Engineer: What surface does this minibinder cover on its target, a phage baseplate protein from Hyphomicrobiales? Here are the sequences.

Target: MLDPVATRLRRQMRHVERLNRRVSLADVPGKVIAGSQDMEARTLRLDIGRSADGRVIKSPKVNWQQPGAGTFMMHAKPKDGEQMRLRSPSGTVGTASLADWSTFDDDNAPPSKDGEAAVIAFGGKASITFRDGSLKLAVGGASIELTEDKIEQAAEAIALAGSALTHNEKNIGSTHTHGGVARGGARTDPPG

Starting binder: MKVYAEVDEENNLVLIFLDDGEDVYFYSVFKEDVLQNLPEGYQPYVLIELSKSASEETIRLVQ

Structure prediction before any mutation:
Amino acid sequence: MLDPVATRLRRQMRHVERLNRRVSLADVPGKVIAGSQDMEARTLRLDIGRSADGRVIKSPKVNWQQPGAGTFMMHAKPKDGEQMRLRSPSGTVGTASLADWSTFDDDNAPPSKDGEAAVIAFGGKASITFRDGSLKLAVGGASIELTEDKIEQAAEAIALAGSALTHNEKNIGSTHTHGGVARGGARTDPPG
Amino acid sequence: MKVYAEVDEENNLVLIFLDDGEDVYFYSVFKEDVLQNLPEGYQPYVLIELSKSASEETIRLVQ
């Protein structure tokens, strides 16, 4: 027969373990299981751990959170292997649980390490970068950058479509003209 | 498909593991809801057999 003090201690330790389990299950880290995303239902499954025999423990099909679903709406599909949090506000893990956005990790690096920049990025090449005093849109080598006194555009090609292109109310577009011309070495008048 | 369950009496929960031979799916339900609220596609007829020794026992759910 076990010592009564030892029996009470084991019971109390088991109670602590159960409390810790419930706390640890309220907000569980996980990674998006490849191919589990259903764009019509807007659900996915998370890899939330390993069983005792080493197999993946999968979450239920759960909706992924969006930063706004009404007046302000944003859309992004969580990618395979992305880190998310399984949150269970109902008190149990089930189809009412949510996959919420999480932190960057070794497999999903942040789009910037510059503490003086804010960056919105997608797909590895497209970004919007905010700094104090500038805003830059970029896709690979192509960019548009605004500063307090300058707009700078850079790309292999810049195409302008429209009925008018003006600078200080002067037509510099495809229909502009020059006056004051004669054959020889002289300069033309400014565009009209 | 095999169904394993662990009863957490102090928290009034049943932890449910669905094993299809390749993967393990995890759910939890309140104990009082176990016959009413099963994972989607699962029938509500569930029998929980309790063990006298709690911490690592597997409880077989009956569909």

Analyst: It covers an arginine-rich helix face from H15 to L25, a strand around I57 and K58, and the loop from S90 to T95. The binder's third strand makes backbone hydrogen bonds with target K58 and V93. Every structure and outcome here is computed, not measured. Each mutant of the binder is compared with its parent, the best design so far.

Engineer: Take N11Y, G21D and F26E together. N11 rests against target R22, G21 grazes R55, and F26 sits among L25, I48 and V93.

Analyst: That is predicted to destabilize the complex severely, and the binder has no reliable placement. Putting a charge among hydrophobic side chains at 26 is a likely cause, though this mutant cannot separate the three mutations.

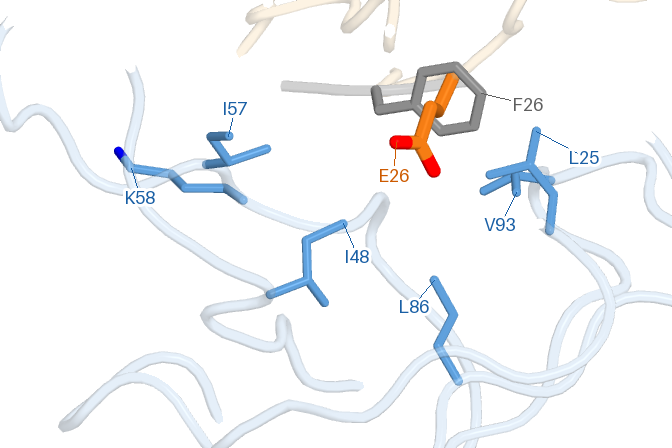
F26E near target L25, I48 and V93, with the old side chain gray, the new one orange and target residues blue. Each close-up shows one of several predicted models, with close polar atoms joined by dashes; a bond that most other predictions lack is treated as absent in the text.

Engineer: What about D23K? The aspartate lies against target K58 and forms a salt bridge with it.

Analyst: Predicted affinity is far lower, with no trustworthy bound structure. The reversal probably turns attraction to K58 into repulsion, on a surface already rich in positive charge.

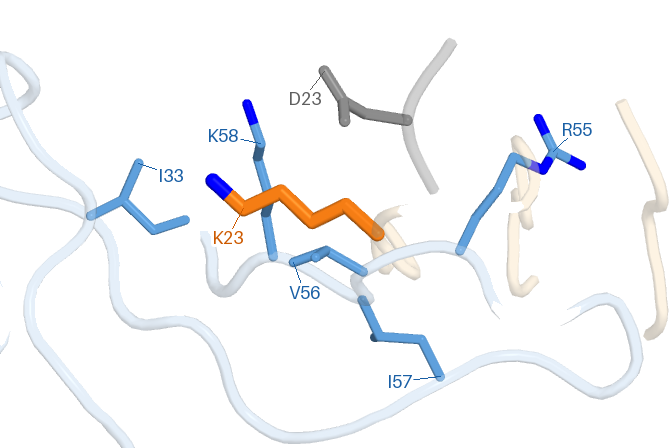
D23K laid onto the parent's pose, near target R55 and K58.

Engineer: And F26L with A54M? F26 touches target L25, I48 and V93, while A54 makes no lasting contact.

Analyst: The pair is predicted to be harmless, but brings no gain. Leucine keeps I48 and the backbone bond to K58 while losing L25 and V93, and M54 stays clear of the target. A smaller hydrophobic residue apparently suffices in this setting.

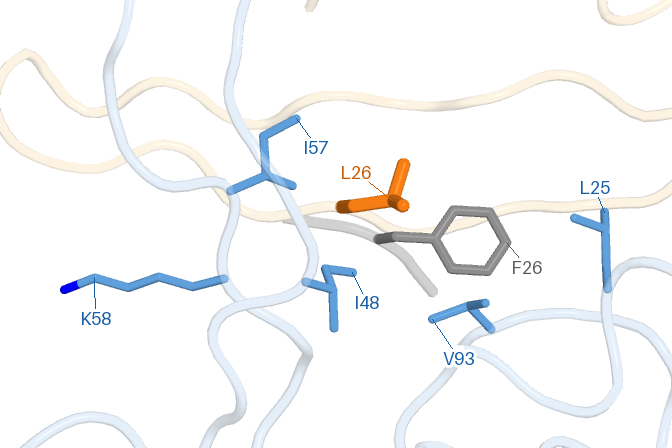
F26L beside target L25, I48 and V93.

Engineer: How does L13S fare? That leucine, on the second strand, only brushes target G91 and T92.

Analyst: The modelled interaction gets stronger. Serine itself just grazes target L25, but the binder repositions, bringing N11 against L25 and F26 against I57. The benefit may come from that new seating more than from the serine's own contact. This becomes the parent.

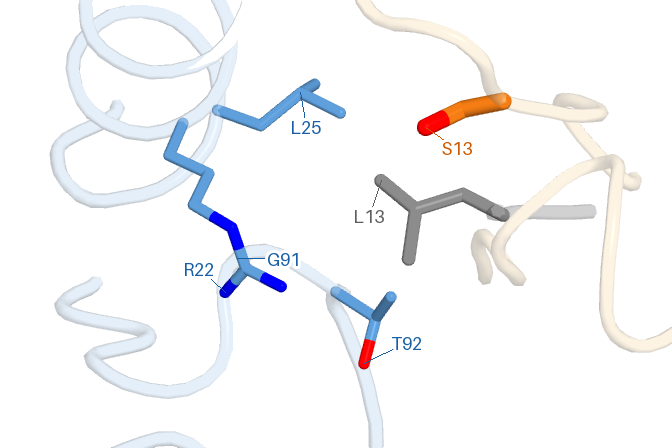
L13S with target R22, L25, G91 and T92.

Engineer: Suppose F26E comes alone. The ring now contacts target I48, I57 and V93.

Analyst: It is far inferior by the score, and the binder's position becomes uncertain. This mutation is sufficient to do the damage, presumably because a carboxylate would give up its water to enter a hydrophobic patch that compensates it poorly.

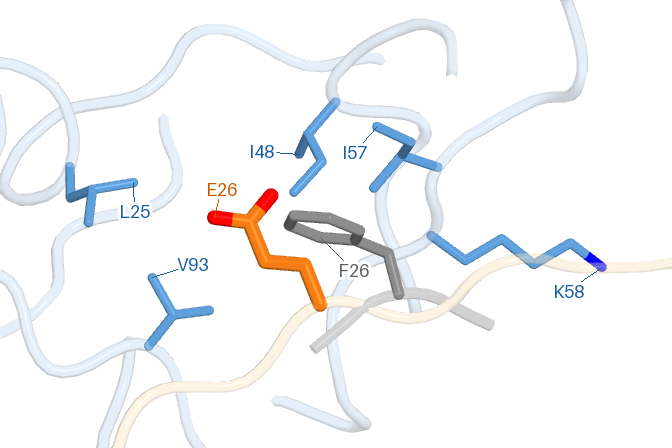
F26E among target I48, I57 and V93.

Engineer: Next door, Y27 lies against target P60. What does Y27I do?

Analyst: It is predicted to be harmful, leaving no dependable pose. Aromatic rings stack well on proline, and branched isoleucine probably cannot supply the same flat face.

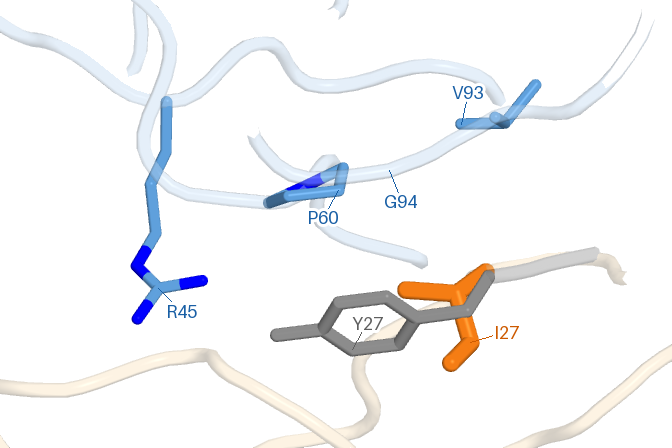
Y27I laid onto the parent's pose, near target P60.

Engineer: Consider F26S, S28K and V29T. F26 occupies the hydrophobic patch, S28 hydrogen-bonds to the backbone of target V93, and V29 skims T92.

Analyst: The modelled interaction gets much weaker, and no convincing complex emerges. Serine would leave the patch largely uncovered, and lysine adds charge near a basic surface. Either could matter, and V29T is not tested separately.

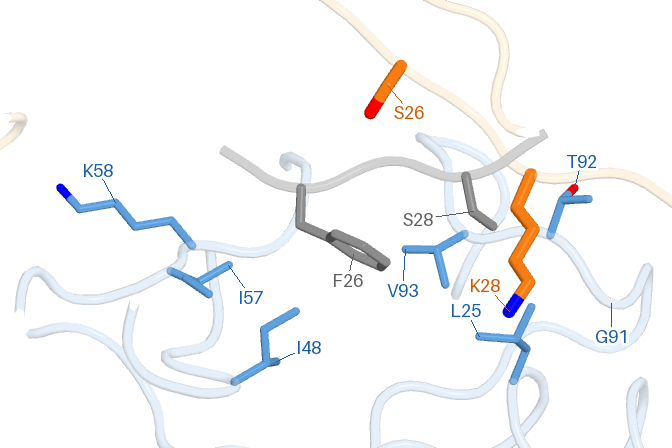
F26S and S28K laid onto the parent's pose, near target L25, I48 and V93.

Engineer: What of N11D, D19E and D23W? N11 touches target L25, D19 pairs with R55, and D23 with K58.

Analyst: Predicted affinity falls sharply, and the docking is unreliable. D19E retains its charge, whereas tryptophan cannot form the salt bridge to K58. That loss would fit the D23K result, although the other mutations may contribute.

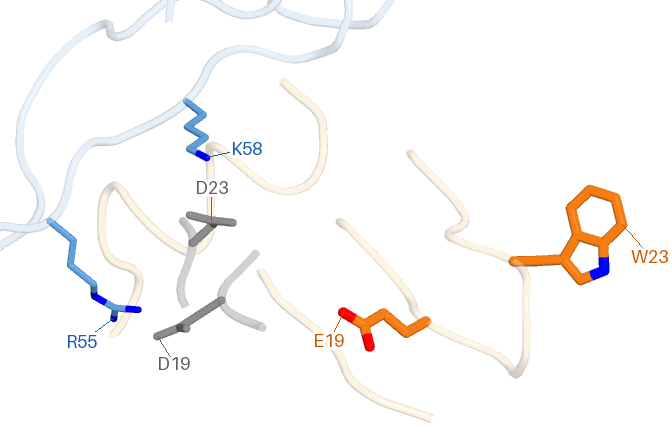
D23W and D19E laid onto the parent's pose, with target R55 and K58.

Engineer: Then E10N, V24L and Y27G? E10 has a glancing contact with target R21, V24 bonds to K58 through its backbone, and Y27 covers P60.

Analyst: The mutant is inferior by the score and has no well-defined binding mode. Glycine removes the ring from P60 and may loosen the strand. That agrees with Y27I, without clearing the other two mutations.

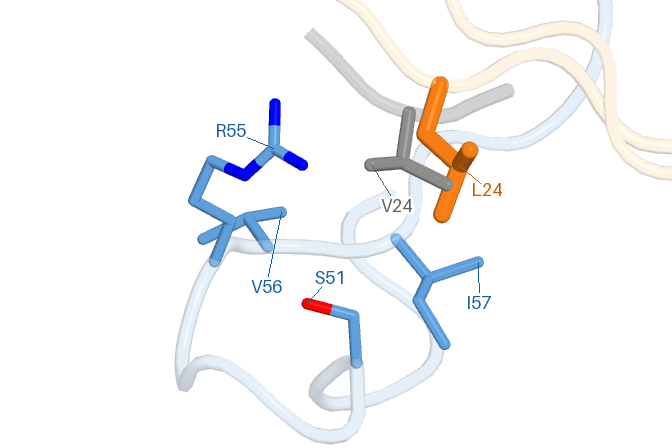
V24L laid onto the parent's pose, near target R55, V56 and I57.

Engineer: S53E and V62I are both in the binder's second helix, where neither original residue holds a contact with the target. What happens?

Analyst: Together they are predicted to stabilize the complex. Neither new side chain engages the target, the binder settles differently, and N11 loses its contact with L25. The contacts do not explain the gain. Both mutations join the parent.

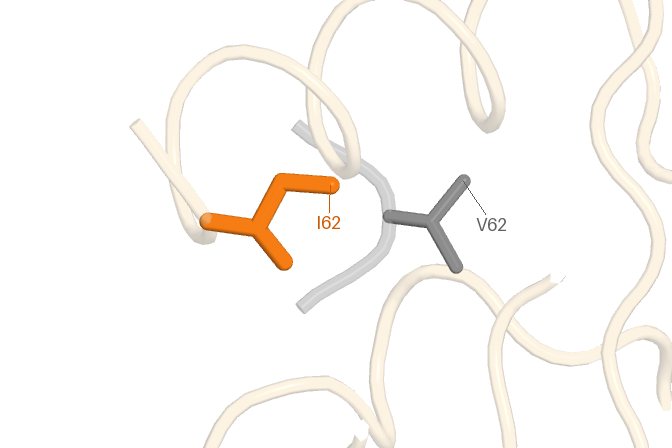
V62I with the old binder laid onto the new pose, and no target residue close enough to draw.

Engineer: How about Y45N, K52E and I62V? Binder Y45 lightly touches target E17, and the other two have no persistent partner.

Analyst: Predicted affinity is essentially unchanged. The binder moves, N45 loses that light contact, E52 has none, and V62 grazes target T95. These positions seem tolerant, at least in combination, and the parent stays.

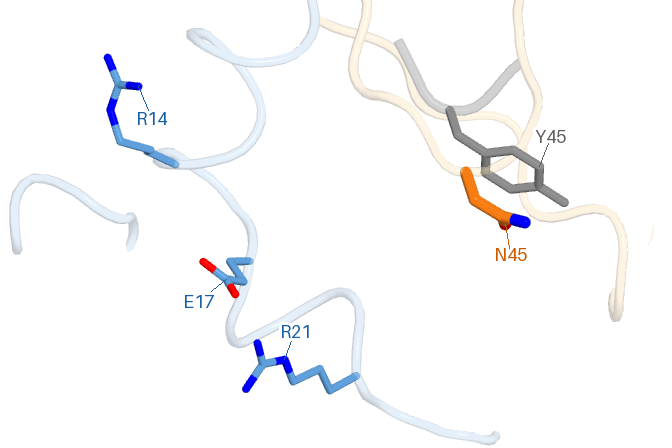
Y45N near target R14, E17 and R21.

Engineer: Now E22W, V24Y and F26L. Binder E22 brushes target R55, V24 pairs with the K58 backbone, and F26 meets L25, I48 and V93.

Analyst: They are predicted to be very harmful, with no credible bound arrangement. Leucine at 26 is tolerated in the earlier mutant, so suspicion falls on the two bulky aromatics, which may crowd the target strand. The parent differs now, however, so F26L may share the blame.

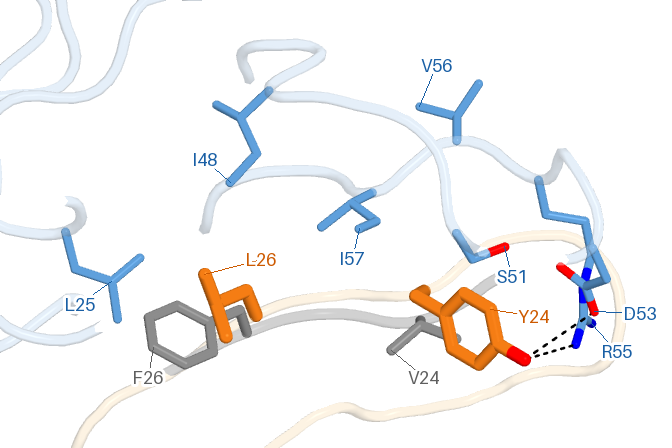
F26L and V24Y near target L25, I48, R55 and I57.

Engineer: F30 rests on target G91 and T92. What comes of F30Q?

Analyst: The modelled interaction stays about as strong. Glutamine keeps T92 but loses G91, and a change in seating lets binder E6 form a salt bridge with target R21. A ring seems dispensable here, or the bridge offsets its loss. The mutation is not kept.

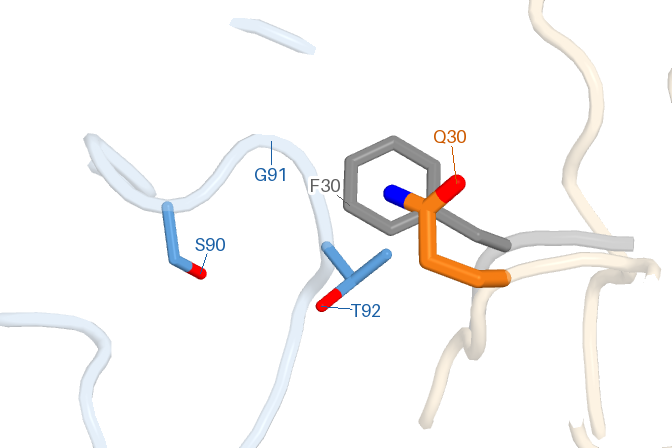
F30Q beside target S90, G91 and T92.

Engineer: And E6D with S28M? In the parent, E6 sits near the like-charged target E17, and S28 bonds to the V93 backbone through both its backbone and its side chain.

Analyst: The score puts it about level with the parent, which stays. D6 forms a salt bridge with target R21. M28 gives up the side-chain hydrogen bond, keeps the backbone one, and nestles against L25, T92 and V93. Hydrophobic contact may be substituting for the lost bond, but the mutations could also offset each other.

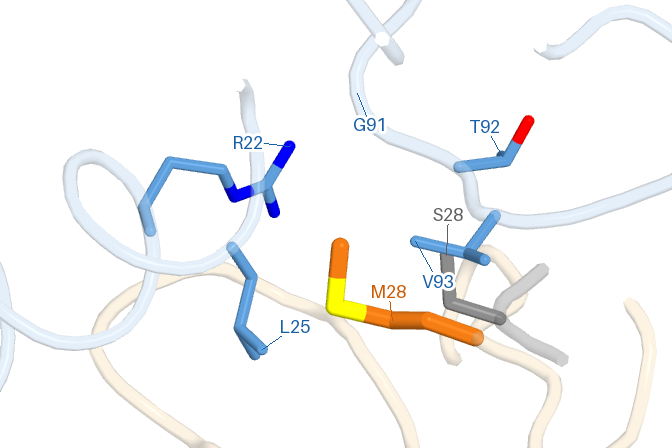
S28M with target L25, T92 and V93.

Engineer: Take Y4E, Y25R and L47K. Y4 touches target L9, Y25 lies along R45 and K58, and L47 contacts L9, R10 and M13.

Analyst: This is predicted to destabilize the complex greatly, and the pose cannot be trusted. All three trade a nonpolar surface for a charge. R25 and K47 would also face positive target residues, so repulsion may compound the lost packing.

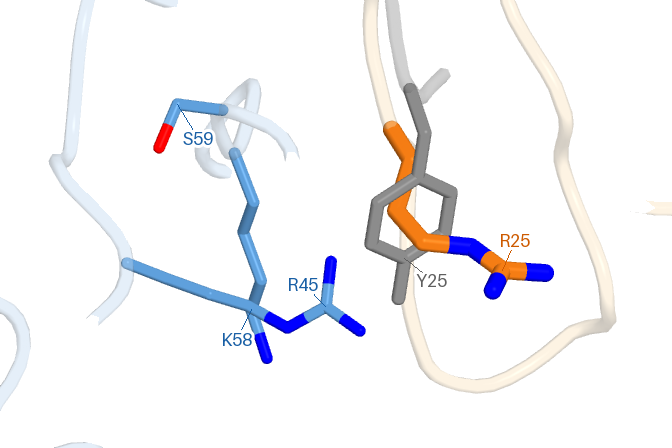
Y25R near target R45, K58 and S59.

Engineer: What about Y4D, Y25W and V29A? The tyrosines have those same partners, and V29 only skims target T92.

Analyst: Predicted affinity is much lower, again without a reliable placement. Position 25 stays aromatic, though tryptophan may be too large. This mutant and the previous one both put an acid beside hydrophobic target L9, a plausible shared cause that neither isolates.

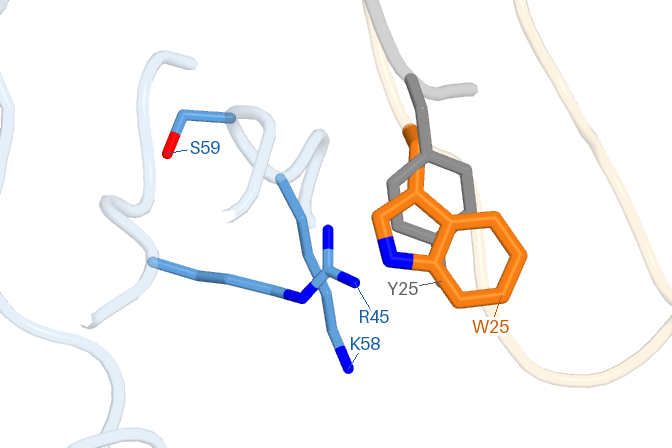
Y25W near target R45, K58 and S59.

Engineer: What do S13L, T58V and L61Q do? None of these binder residues has a stable target contact in the parent.

Analyst: The mutant is superior by the score and becomes the parent. The restored L13 leans on target R22, while V58 and Q61 remain out of contact. The binder reseats: D8 gains a salt bridge with R21, N11 gains contact and a hydrogen bond with R22, and F30 loses G91. Closer engagement of the helix may explain the gain, but no one mutation can be credited. Since L13S is helpful in the earlier prediction, the preference at 13 may depend on context.

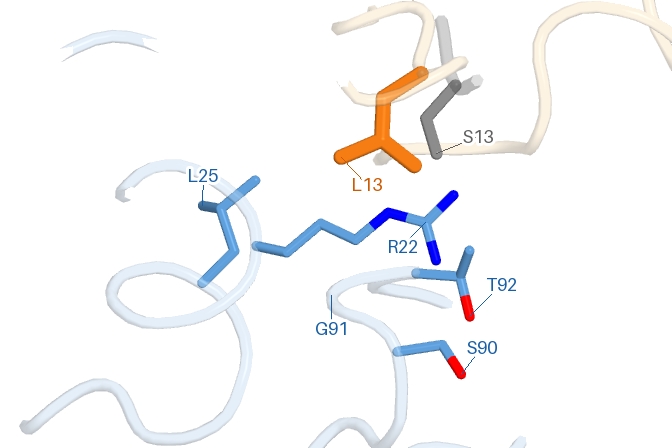
S13L with target R22, L25, G91 and T92.

Engineer: Which design is best overall?

Analyst: That last one, with far higher predicted affinity than the start and a confidently modelled interface. It differs from the start only by S53E, T58V, L61Q and V62I. None of these holds a target contact, so their effect is presumably indirect.

Final binder: MKVYAEVDEENNLVLIFLDDGEDVYFYSVFKEDVLQNLPEGYQPYVLIELSKEASEEVIRQIQ

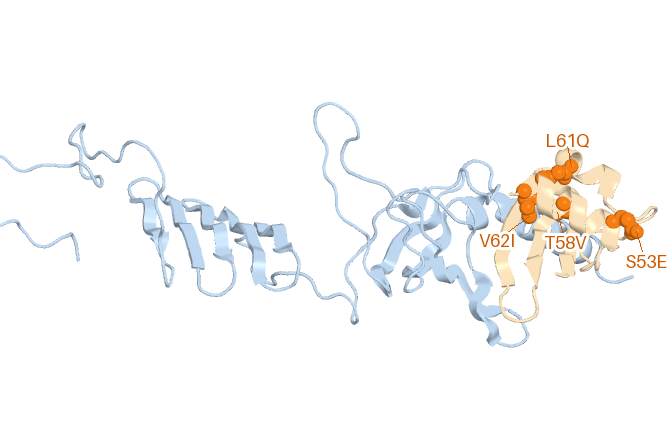
The whole final complex, with the target pale blue, the binder pale orange and side chains that differ from the start as orange spheres.

Engineer: So what does this target want from a binder?

Analyst: The predictions favor a strand whose backbone pairs with target K58 at binder positions 24 and 26, and with V93 at 28. Position 26 wants a hydrophobic side chain, with phenylalanine reaching L25, I48, I57 and V93. Tyrosine at 27 suits P60, and an acid at 23 suits K58. These three positions have the clearest support, from single mutations.

The best model also places Y25 along target R45 and K58, D19 at R55, D8 at R21, E10 at H15, and N11 and L13 against R22, though their individual worth is less certain. Positions 28 and 30 appear more accommodating, accepting methionine and glutamine respectively.

The predictions argue against a charge at 26, a positive residue at 23 and losing the ring at 27. More tentatively, they disfavor bulky aromatics at 22 to 24 and charged replacements for Y4, Y25 and L47.